The target is the core-binding (CB) domain of the tyrosine recombinase XerC from Escherichia coli O1:K1 / APEC.

Target sequence: TDLHTDVERYLRYLSVERQLSPITLLNYQRQLEAIIHFASENGLQSWQQCDVTMVRNFAVRSRRKGLGAASLALRLSALRSFFDWLV

Starting nanobody, numbered sequentially along the chain: DVQLVESGGGLVQAGGSLRLSCAASGFTLGSHSTYWGRQAPGKGREWVSGIIGLIDLKAYASSVKGRFTISRDNAKNTLYLQMNNLKPEDTALYYCAKPSSDPYTDYDYWGQGTQVTVSS

Predicted structure:
Amino acid sequence: TDLHTDVERYLRYLSVERQLSPITLLNYQRQLEAIIHFASENGLQSWQQCDVTMVRNFAVRSRRKGLGAASLALRLSALRSFFDWLV
Amino acid sequence: DVQLVESGGGLVQAGGSLRLSCAASGFTLGSHSTYWGRQAPGKGREWVSGIIGLIDLKAYASSVKGRFTISRDNAKNTLYLQMNNLKPEDTALYYCAKPSSDPYTDYDYWGQGTQVTVSS
Repeated sequence: TDLHTDVERYLRYLSVERQLSPITLLNYQRQLEAIIHFASENGLQSWQQCDVTMVRNFAVRSRRKGLGAASLALRLSALRSFFDWLV
Repeated sequence: DVQLVESGGGLVQAGGSLRLSCAASGFTLGSHSTYWGRQAPGKGREWVSGIIGLIDLKAYASSVKGRFTISRDNAKNTLYLQMNNLKPEDTALYYCAKPSSDPYTDYDYWGQGTQVTVSS
């Protein structure tokens, strides 16, 4: 899908052009897989349909469901970086 | 239920080789990220090697690069770690792990591990 394709392109960008460490890439993929799952549950077919309110609600729900503070901070960082890259 | 079962550990002389296997059930390896970690007595967990699933990129900790090779067999749903030129400092309980796919958790699934002991 377009959702997976954009995330794959982003992870390759991080690996090749930004040369992030393997551990960092694994952590980013974890957070981006979570976002794909959330986007698919909400019927999104492209990332252009995802707005800041959706992302905020996802983050709030993640915390309420028990996601740790460090993981939430990483999730928010990964989301911001990904959406900045898509622009 | 996600389950990961490691095997292939044992006692080996320095310079020797072992191949570890991790049989996965409850999910298909496919494009999922998976990794090997290890824990030596009295030390914390150390990430060893992983596959970045969406881009199929194999990665290694600097301490094992050039000596260890990660691979997977999707038909057998099994992850492997080929360990060559083993050193006493490689002695540890080795485990395979998979990050949860649940978007609201941050835990990893891992197995019981398989002991690798490298004698000098």

All structures and binding outcomes described here are computational predictions, and none has been measured.

The first mutant carries L54I in the binder's CDR2, and predicted affinity is about the same. Isoleucine keeps leucine's packing against target E8, L11 and Q29 and also reaches E33, but the backbone hydrogen bonds from binder positions 53 and 54 to Q29 disappear. Gains and losses may cancel, and the starting design remains the current lead.

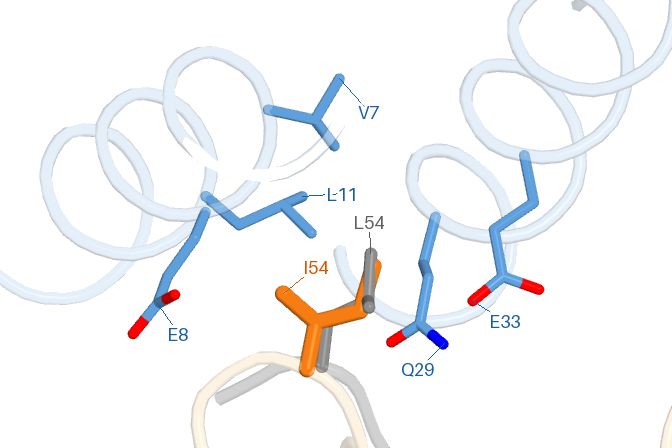
L54I beside target E8, L11, Q29 and E33, with the old side chain gray, the new one orange and target residues blue. In every panel, a dashed line is a polar contact in that particular model; the text counts only contacts that most of the models share.

Changing two CDR3 residues, P103L and Y104L, is expected to hurt. In the current lead, proline rests against target A34 and H37, while tyrosine lies against F58, R61, S62 and K65 and hydrogen bonds to R61. The mutant cannot be placed reliably on the target, so its contacts are unknown. Two leucines may be poor substitutes for these rings, and neither is kept.

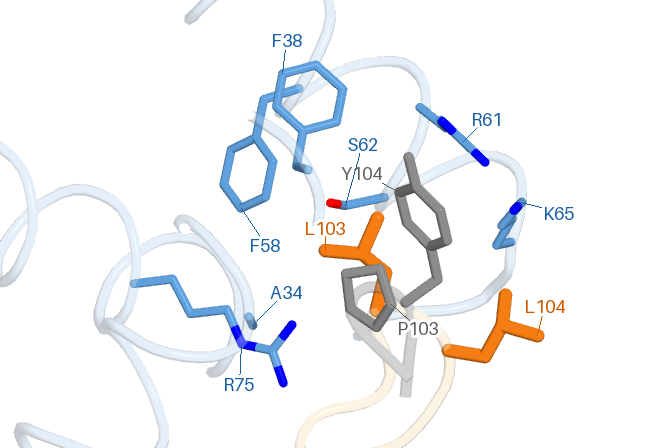
P103L and Y104L with target A34, F58, R61, S62 and K65.

D108E, also in CDR3, is predicted to be harmful. Aspartate forms a salt bridge with target R30, and glutamate offers the same charge on a longer side chain. Reach may therefore matter as well as charge, although the mutant's binding geometry is too uncertain to confirm this. Aspartate stays.

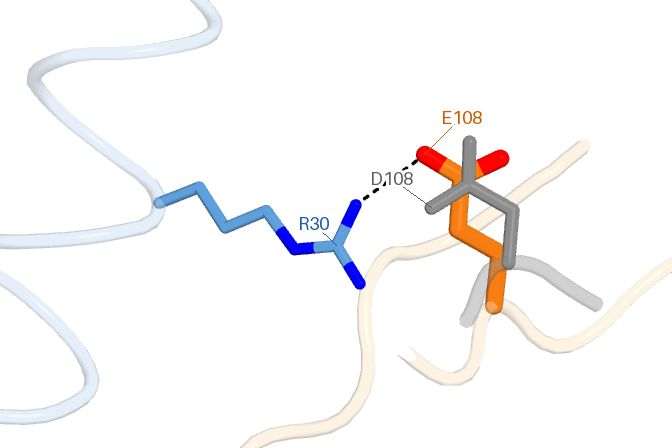
D108E beside target R30.

With G53V in CDR2 and T105S in CDR3, predicted affinity is higher. Valine preserves glycine's backbone hydrogen bond to target Q29. Threonine only grazes target L67 and R75, whereas serine makes a backbone hydrogen bond to R30. That bond is a plausible source of the gain, but the two changes cannot be credited separately. Both enter the current lead.

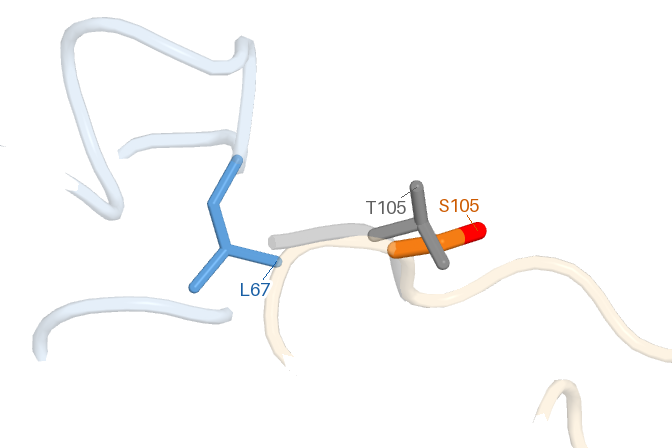
T105S beside target L67.

A further change at the same CDR2 position, V53N, is expected to help. The hydrogen bond to target Q29 now comes from the side chain instead of the backbone, while binder I52 stops packing on Q29. Amides can both donate and accept hydrogen bonds, which may make asparagine a better neighbor for this glutamine than valine is. N53 is carried forward.

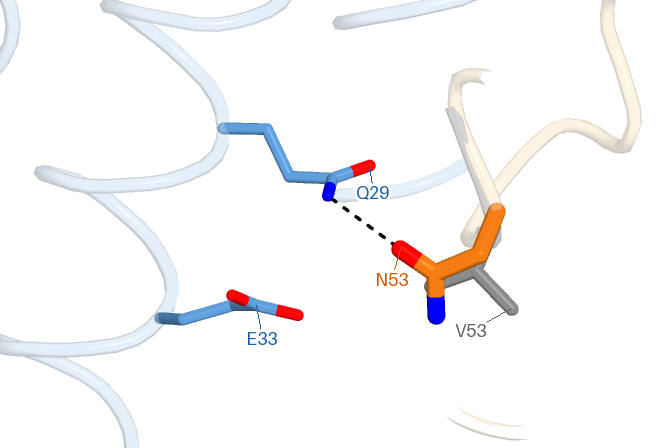
V53N with target Q29 and E33.

The pair P103H and Y104S gives a much lower predicted affinity. Histidine retains proline's contacts with target A34, H37 and R75. Serine keeps contact with target K65 and adds a backbone hydrogen bond to L67, but gives up F58, R61 and S62. Losing the broad aromatic surface is the likeliest cause, although neither change is tested alone. The current lead stands.

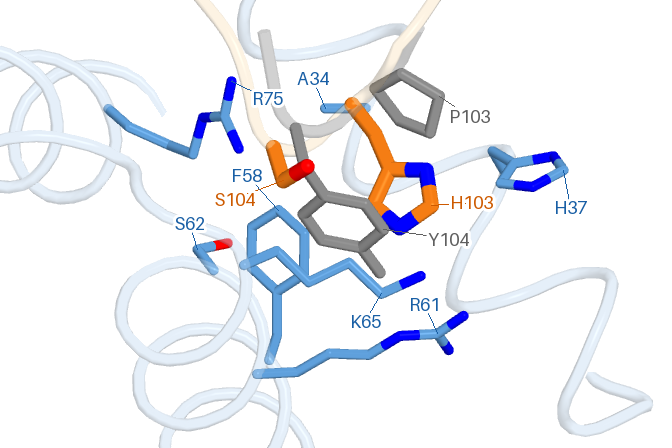
P103H and Y104S with target A34, H37, F58, R61, S62 and K65.

Combining S105W with D108E is predicted to be very harmful. Tryptophan finds new packing on target K65 and G66, and here glutamate maintains the salt bridge to R30, but binder Y107 loses its backbone hydrogen bond to that arginine. These contacts do not account for so large a drop. Since D108E is already unfavorable alone, tryptophan's share is unclear, and both are set aside.

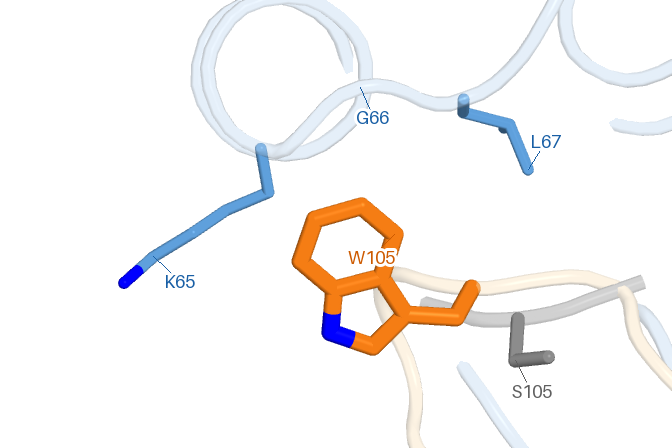
S105W with target K65, G66 and L67.

In CDR2, I52F is predicted to be harmless but no improvement. Phenylalanine covers target L25 and L26, as isoleucine does, and extends to P22. Elsewhere, the backbones of binder L54 and Y107 lose their hydrogen bonds to target Q29 and R30. This nonpolar patch seems to accept a larger side chain at some cost to other contacts, and I52 is retained.

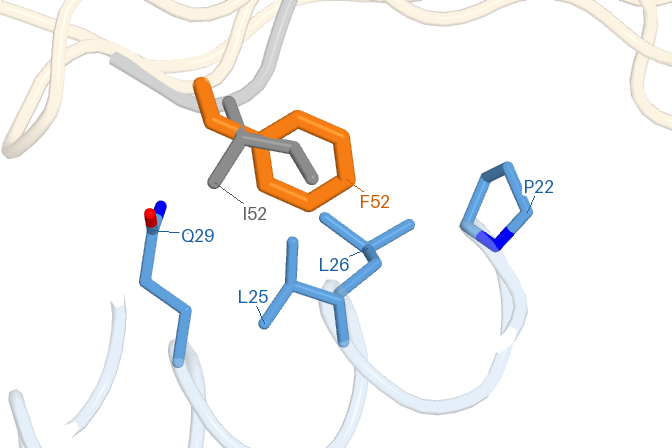
I52F with target P22, L25, L26 and Q29.

When N53V accompanies L54I, predicted affinity is slightly lower. Valine cannot make asparagine's side-chain hydrogen bond and only brushes target Q29, while isoleucine keeps leucine's contacts and adds target E8. Taken with the earlier single changes, this points to the loss of asparagine as the probable cost. Neither change is adopted.

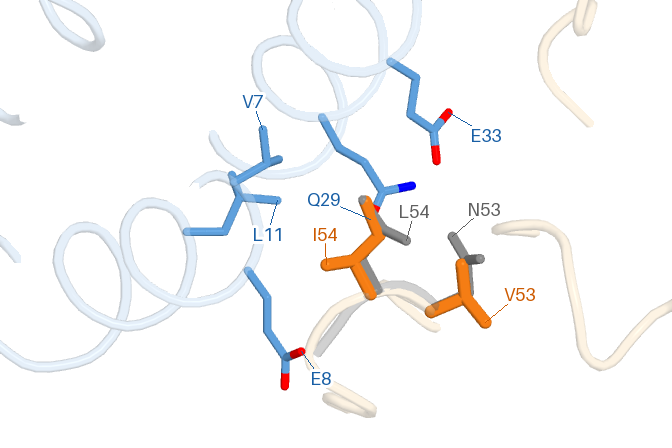
N53V and L54I with target E8, L11, Q29 and E33.

S31D in CDR1, together with N53G, is expected to hurt. Serine has no steady contact with the target, and aspartate only skims Q29 and E33, where its negative charge is an unpromising match. Glycine bonds to target Q29 through its backbone, but binder L54 loses both its hydrogen bond to Q29 and its packing on E33. A more flexible CDR2 may contribute, and the mutant is dropped.

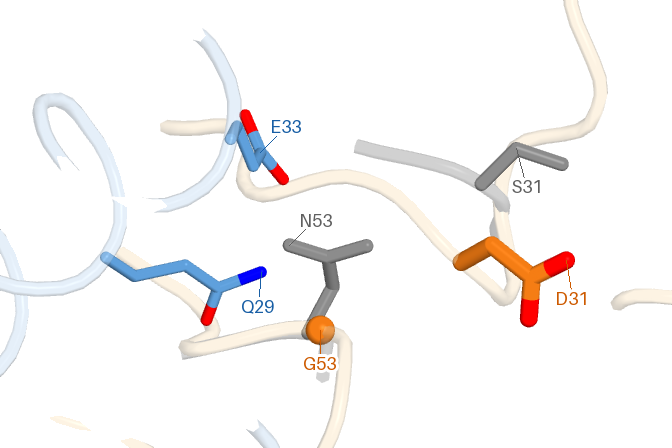
S31D and N53G with target Q29 and E33.

The single change I52T lowers predicted affinity. Isoleucine lies against target L25 and L26, whereas threonine contacts L26 and Q29. Binder W47 also loses contact with target P22, and binder L54 loses its hydrogen bond to Q29. Despite a few new contacts elsewhere, a smaller, more polar residue appears less suited to the two leucines, so isoleucine stays.

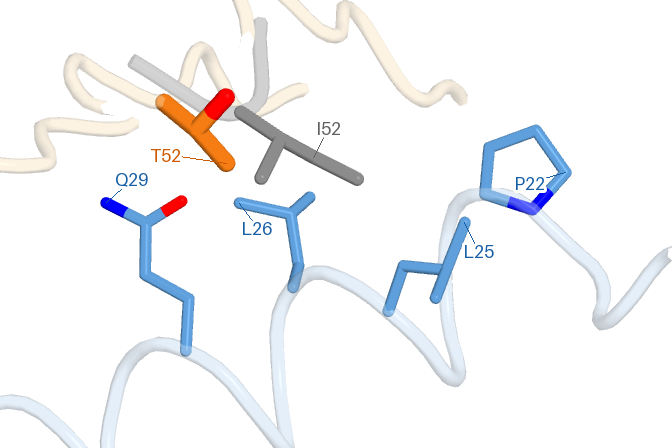
I52T with target P22, L25, L26 and Q29.

Pairing I52T with L54R is expected to hurt badly. No dependable binding arrangement emerges, so any explanation rests on the old contacts. Besides weakening the nonpolar character of position 52, the mutant puts a long, charged side chain where leucine packs on target L11, Q29 and E33. Nearby glutamates apparently do not compensate, and the current lead is unchanged.

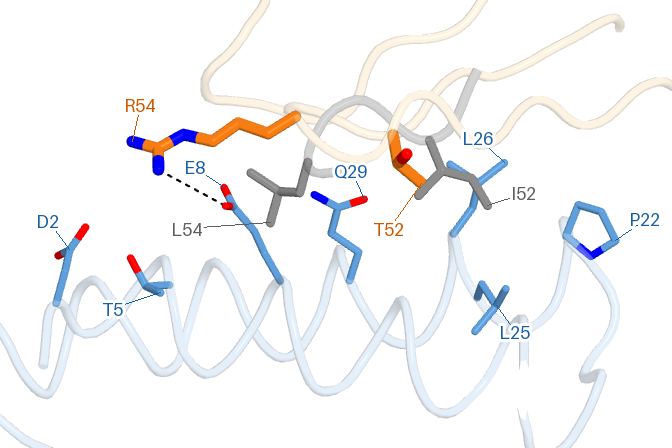
I52T and L54R with target E8, P22, L25, L26 and Q29.

For the CDR3 pair P99W and D108E, predicted affinity is lower. Proline makes only glancing contact with target R30, while tryptophan packs on both L26 and R30. However, the salt bridge from binder position 108 and the backbone hydrogen bond from Y107 to R30 both vanish. The added bulk seems not to repay these polar losses, and the pair is discarded.

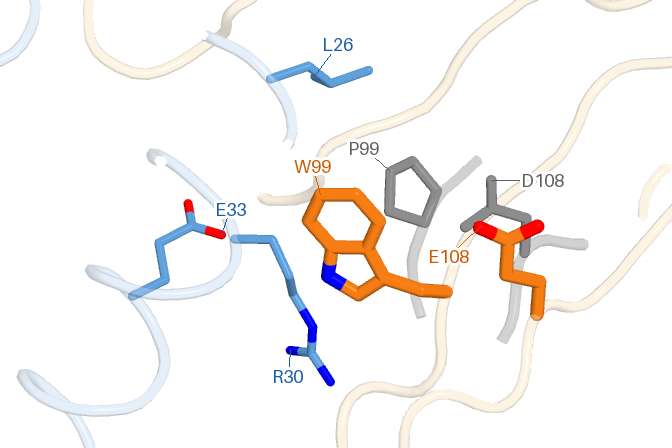
P99W and D108E with target L26, R30 and E33.

D56R in CDR2 with Y107K in CDR3 is predicted to be slightly helpful. Position 56 has no steady target contact before or after, and lysine keeps tyrosine's backbone hydrogen bond to target R30. Binder N53 even loses its hydrogen bond to Q29, so the contacts do not explain the gain. Both changes join the current lead.

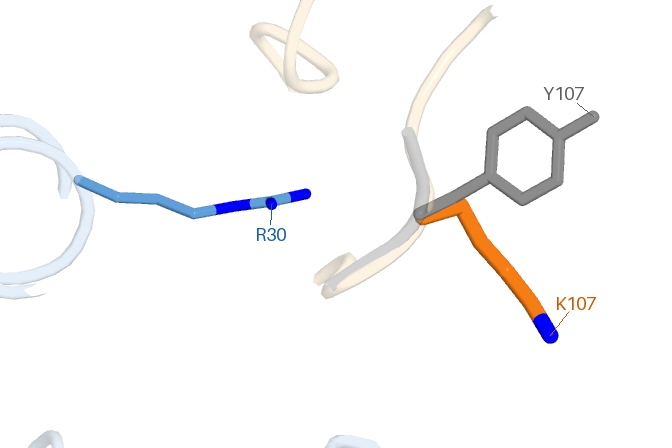
Y107K beside target R30.

Introducing I52E and L57W into CDR2 makes predicted affinity far lower. In the current lead, I52 packs on target L25, and L57 sits at the fringe of S15 and L25. The mutant has no trustworthy placement. A carboxylate against leucine would fit poorly with the nonpolar preference suggested at position 52, though the bulky tryptophan could also interfere. Neither is kept.

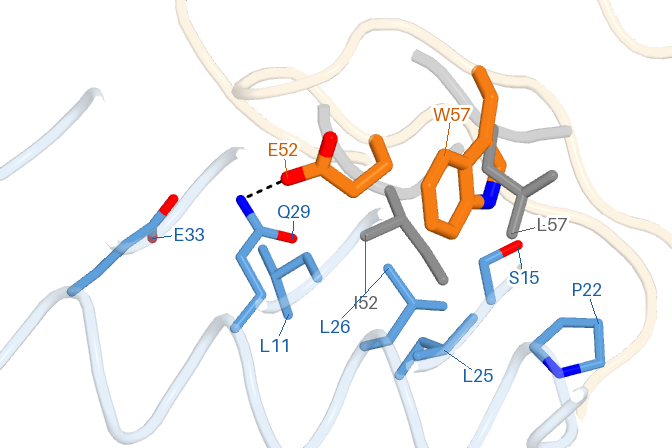
I52E and L57W with target S15, P22, L25 and L26.

The mutant with I52L and N53Y is expected to be neutral. Leucine packs on target L25 and adds L26, while tyrosine, like asparagine in the current lead, hardly engages Q29. Backbone hydrogen bonds from binder L54 and D106 are lost, and binder R56 comes close to the like-charged target R12. These costs may offset the extra packing, and the current lead stands.

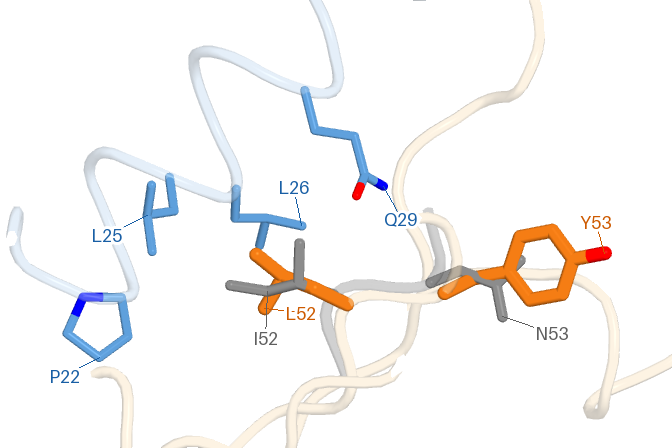
I52L and N53Y with target P22, L25, L26 and Q29.

D106Q in CDR3 is predicted to be mildly harmful. Glutamine keeps the contacts with target R30 and L67, but exchanges aspartate's packing and hydrogen bond at S71 for a hydrogen bond to Q31. Binder Y104 also loses contact with target F58. The shorter, charged aspartate seems the better fit beside the serine hydroxyl, and it is retained.

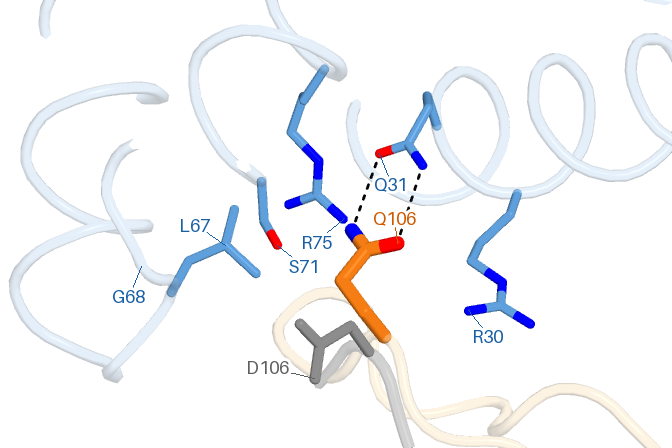
D106Q with target R30, Q31, L67 and S71.

Together, L54I and L57K are expected to help slightly. Isoleucine adds target E8 to leucine's contacts, and lysine turns a marginal contact with target S15 into a hydrogen bond, although binder D106 loses its backbone bond to R30. L54I alone is neutral in the starting design, which suggests a role for lysine without proving it. Both changes are adopted.

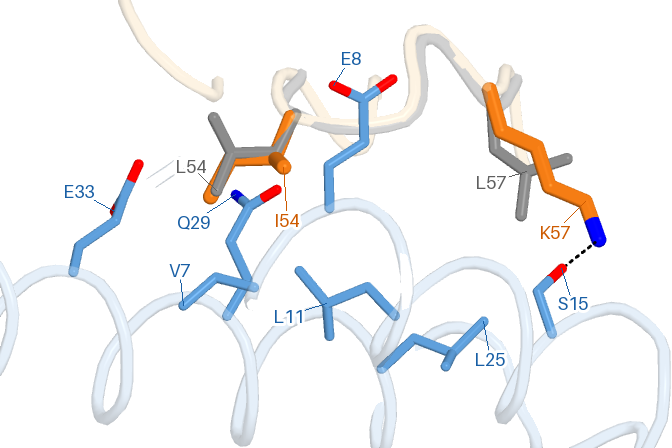
L54I and L57K with target E8, L11, S15, Q29 and E33.

This mutant is the best design overall, differing from the start by G53N, L54I, D56R, L57K, T105S and Y107K. Its predicted affinity is far higher than that of the starting nanobody, and its interface is modelled with moderate confidence.

Final sequence: DVQLVESGGGLVQAGGSLRLSCAASGFTLGSHSTYWGRQAPGKGREWVSGIINIIRKKAYASSVKGRFTISRDNAKNTLYLQMNNLKPEDTALYYCAKPSSDPYSDKDYWGQGTQVTVSS

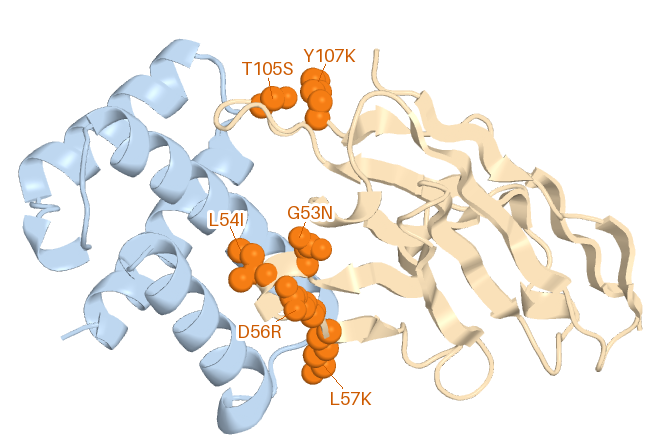
The whole final complex, with the target pale blue, the binder pale orange and the side chains that differ from the start as orange spheres.

The predictions favor a binder that combines nonpolar packing with hydrogen bonds to target Q29 and R30. Binder W47, I52 and A59 cover the patch formed by target P22, I23, L25 and L26. Position 52 does best with a hydrophobic side chain: isoleucine, phenylalanine and, in a paired change, leucine all serve. Binder I54 and I55 cover target L11, with leucine also acceptable at 54, while binder S33 and the CDR2 backbone bond to Q29. Asparagine is preferred to valine at position 53, although its side-chain bond does not persist, and lysine at 57 offers a polar partner for target S15.

In CDR3, the predictions favor keeping P103 against target A34 and H37, and aromatic Y104 against F58, R61, S62 and K65. Short acidic side chains suit binder positions 106 and 108, facing target S71 and R30 respectively, while the backbones of binder S105 and K107 also hold R30. The changes to avoid are polar or charged residues at 52, replacement of both rings at 103 and 104, and lengthening of either aspartate. Arginine at 54 and tryptophan at 57, 99 or 105 appear only in unfavorable pairs, so they merit caution, though their individual effects remain unknown.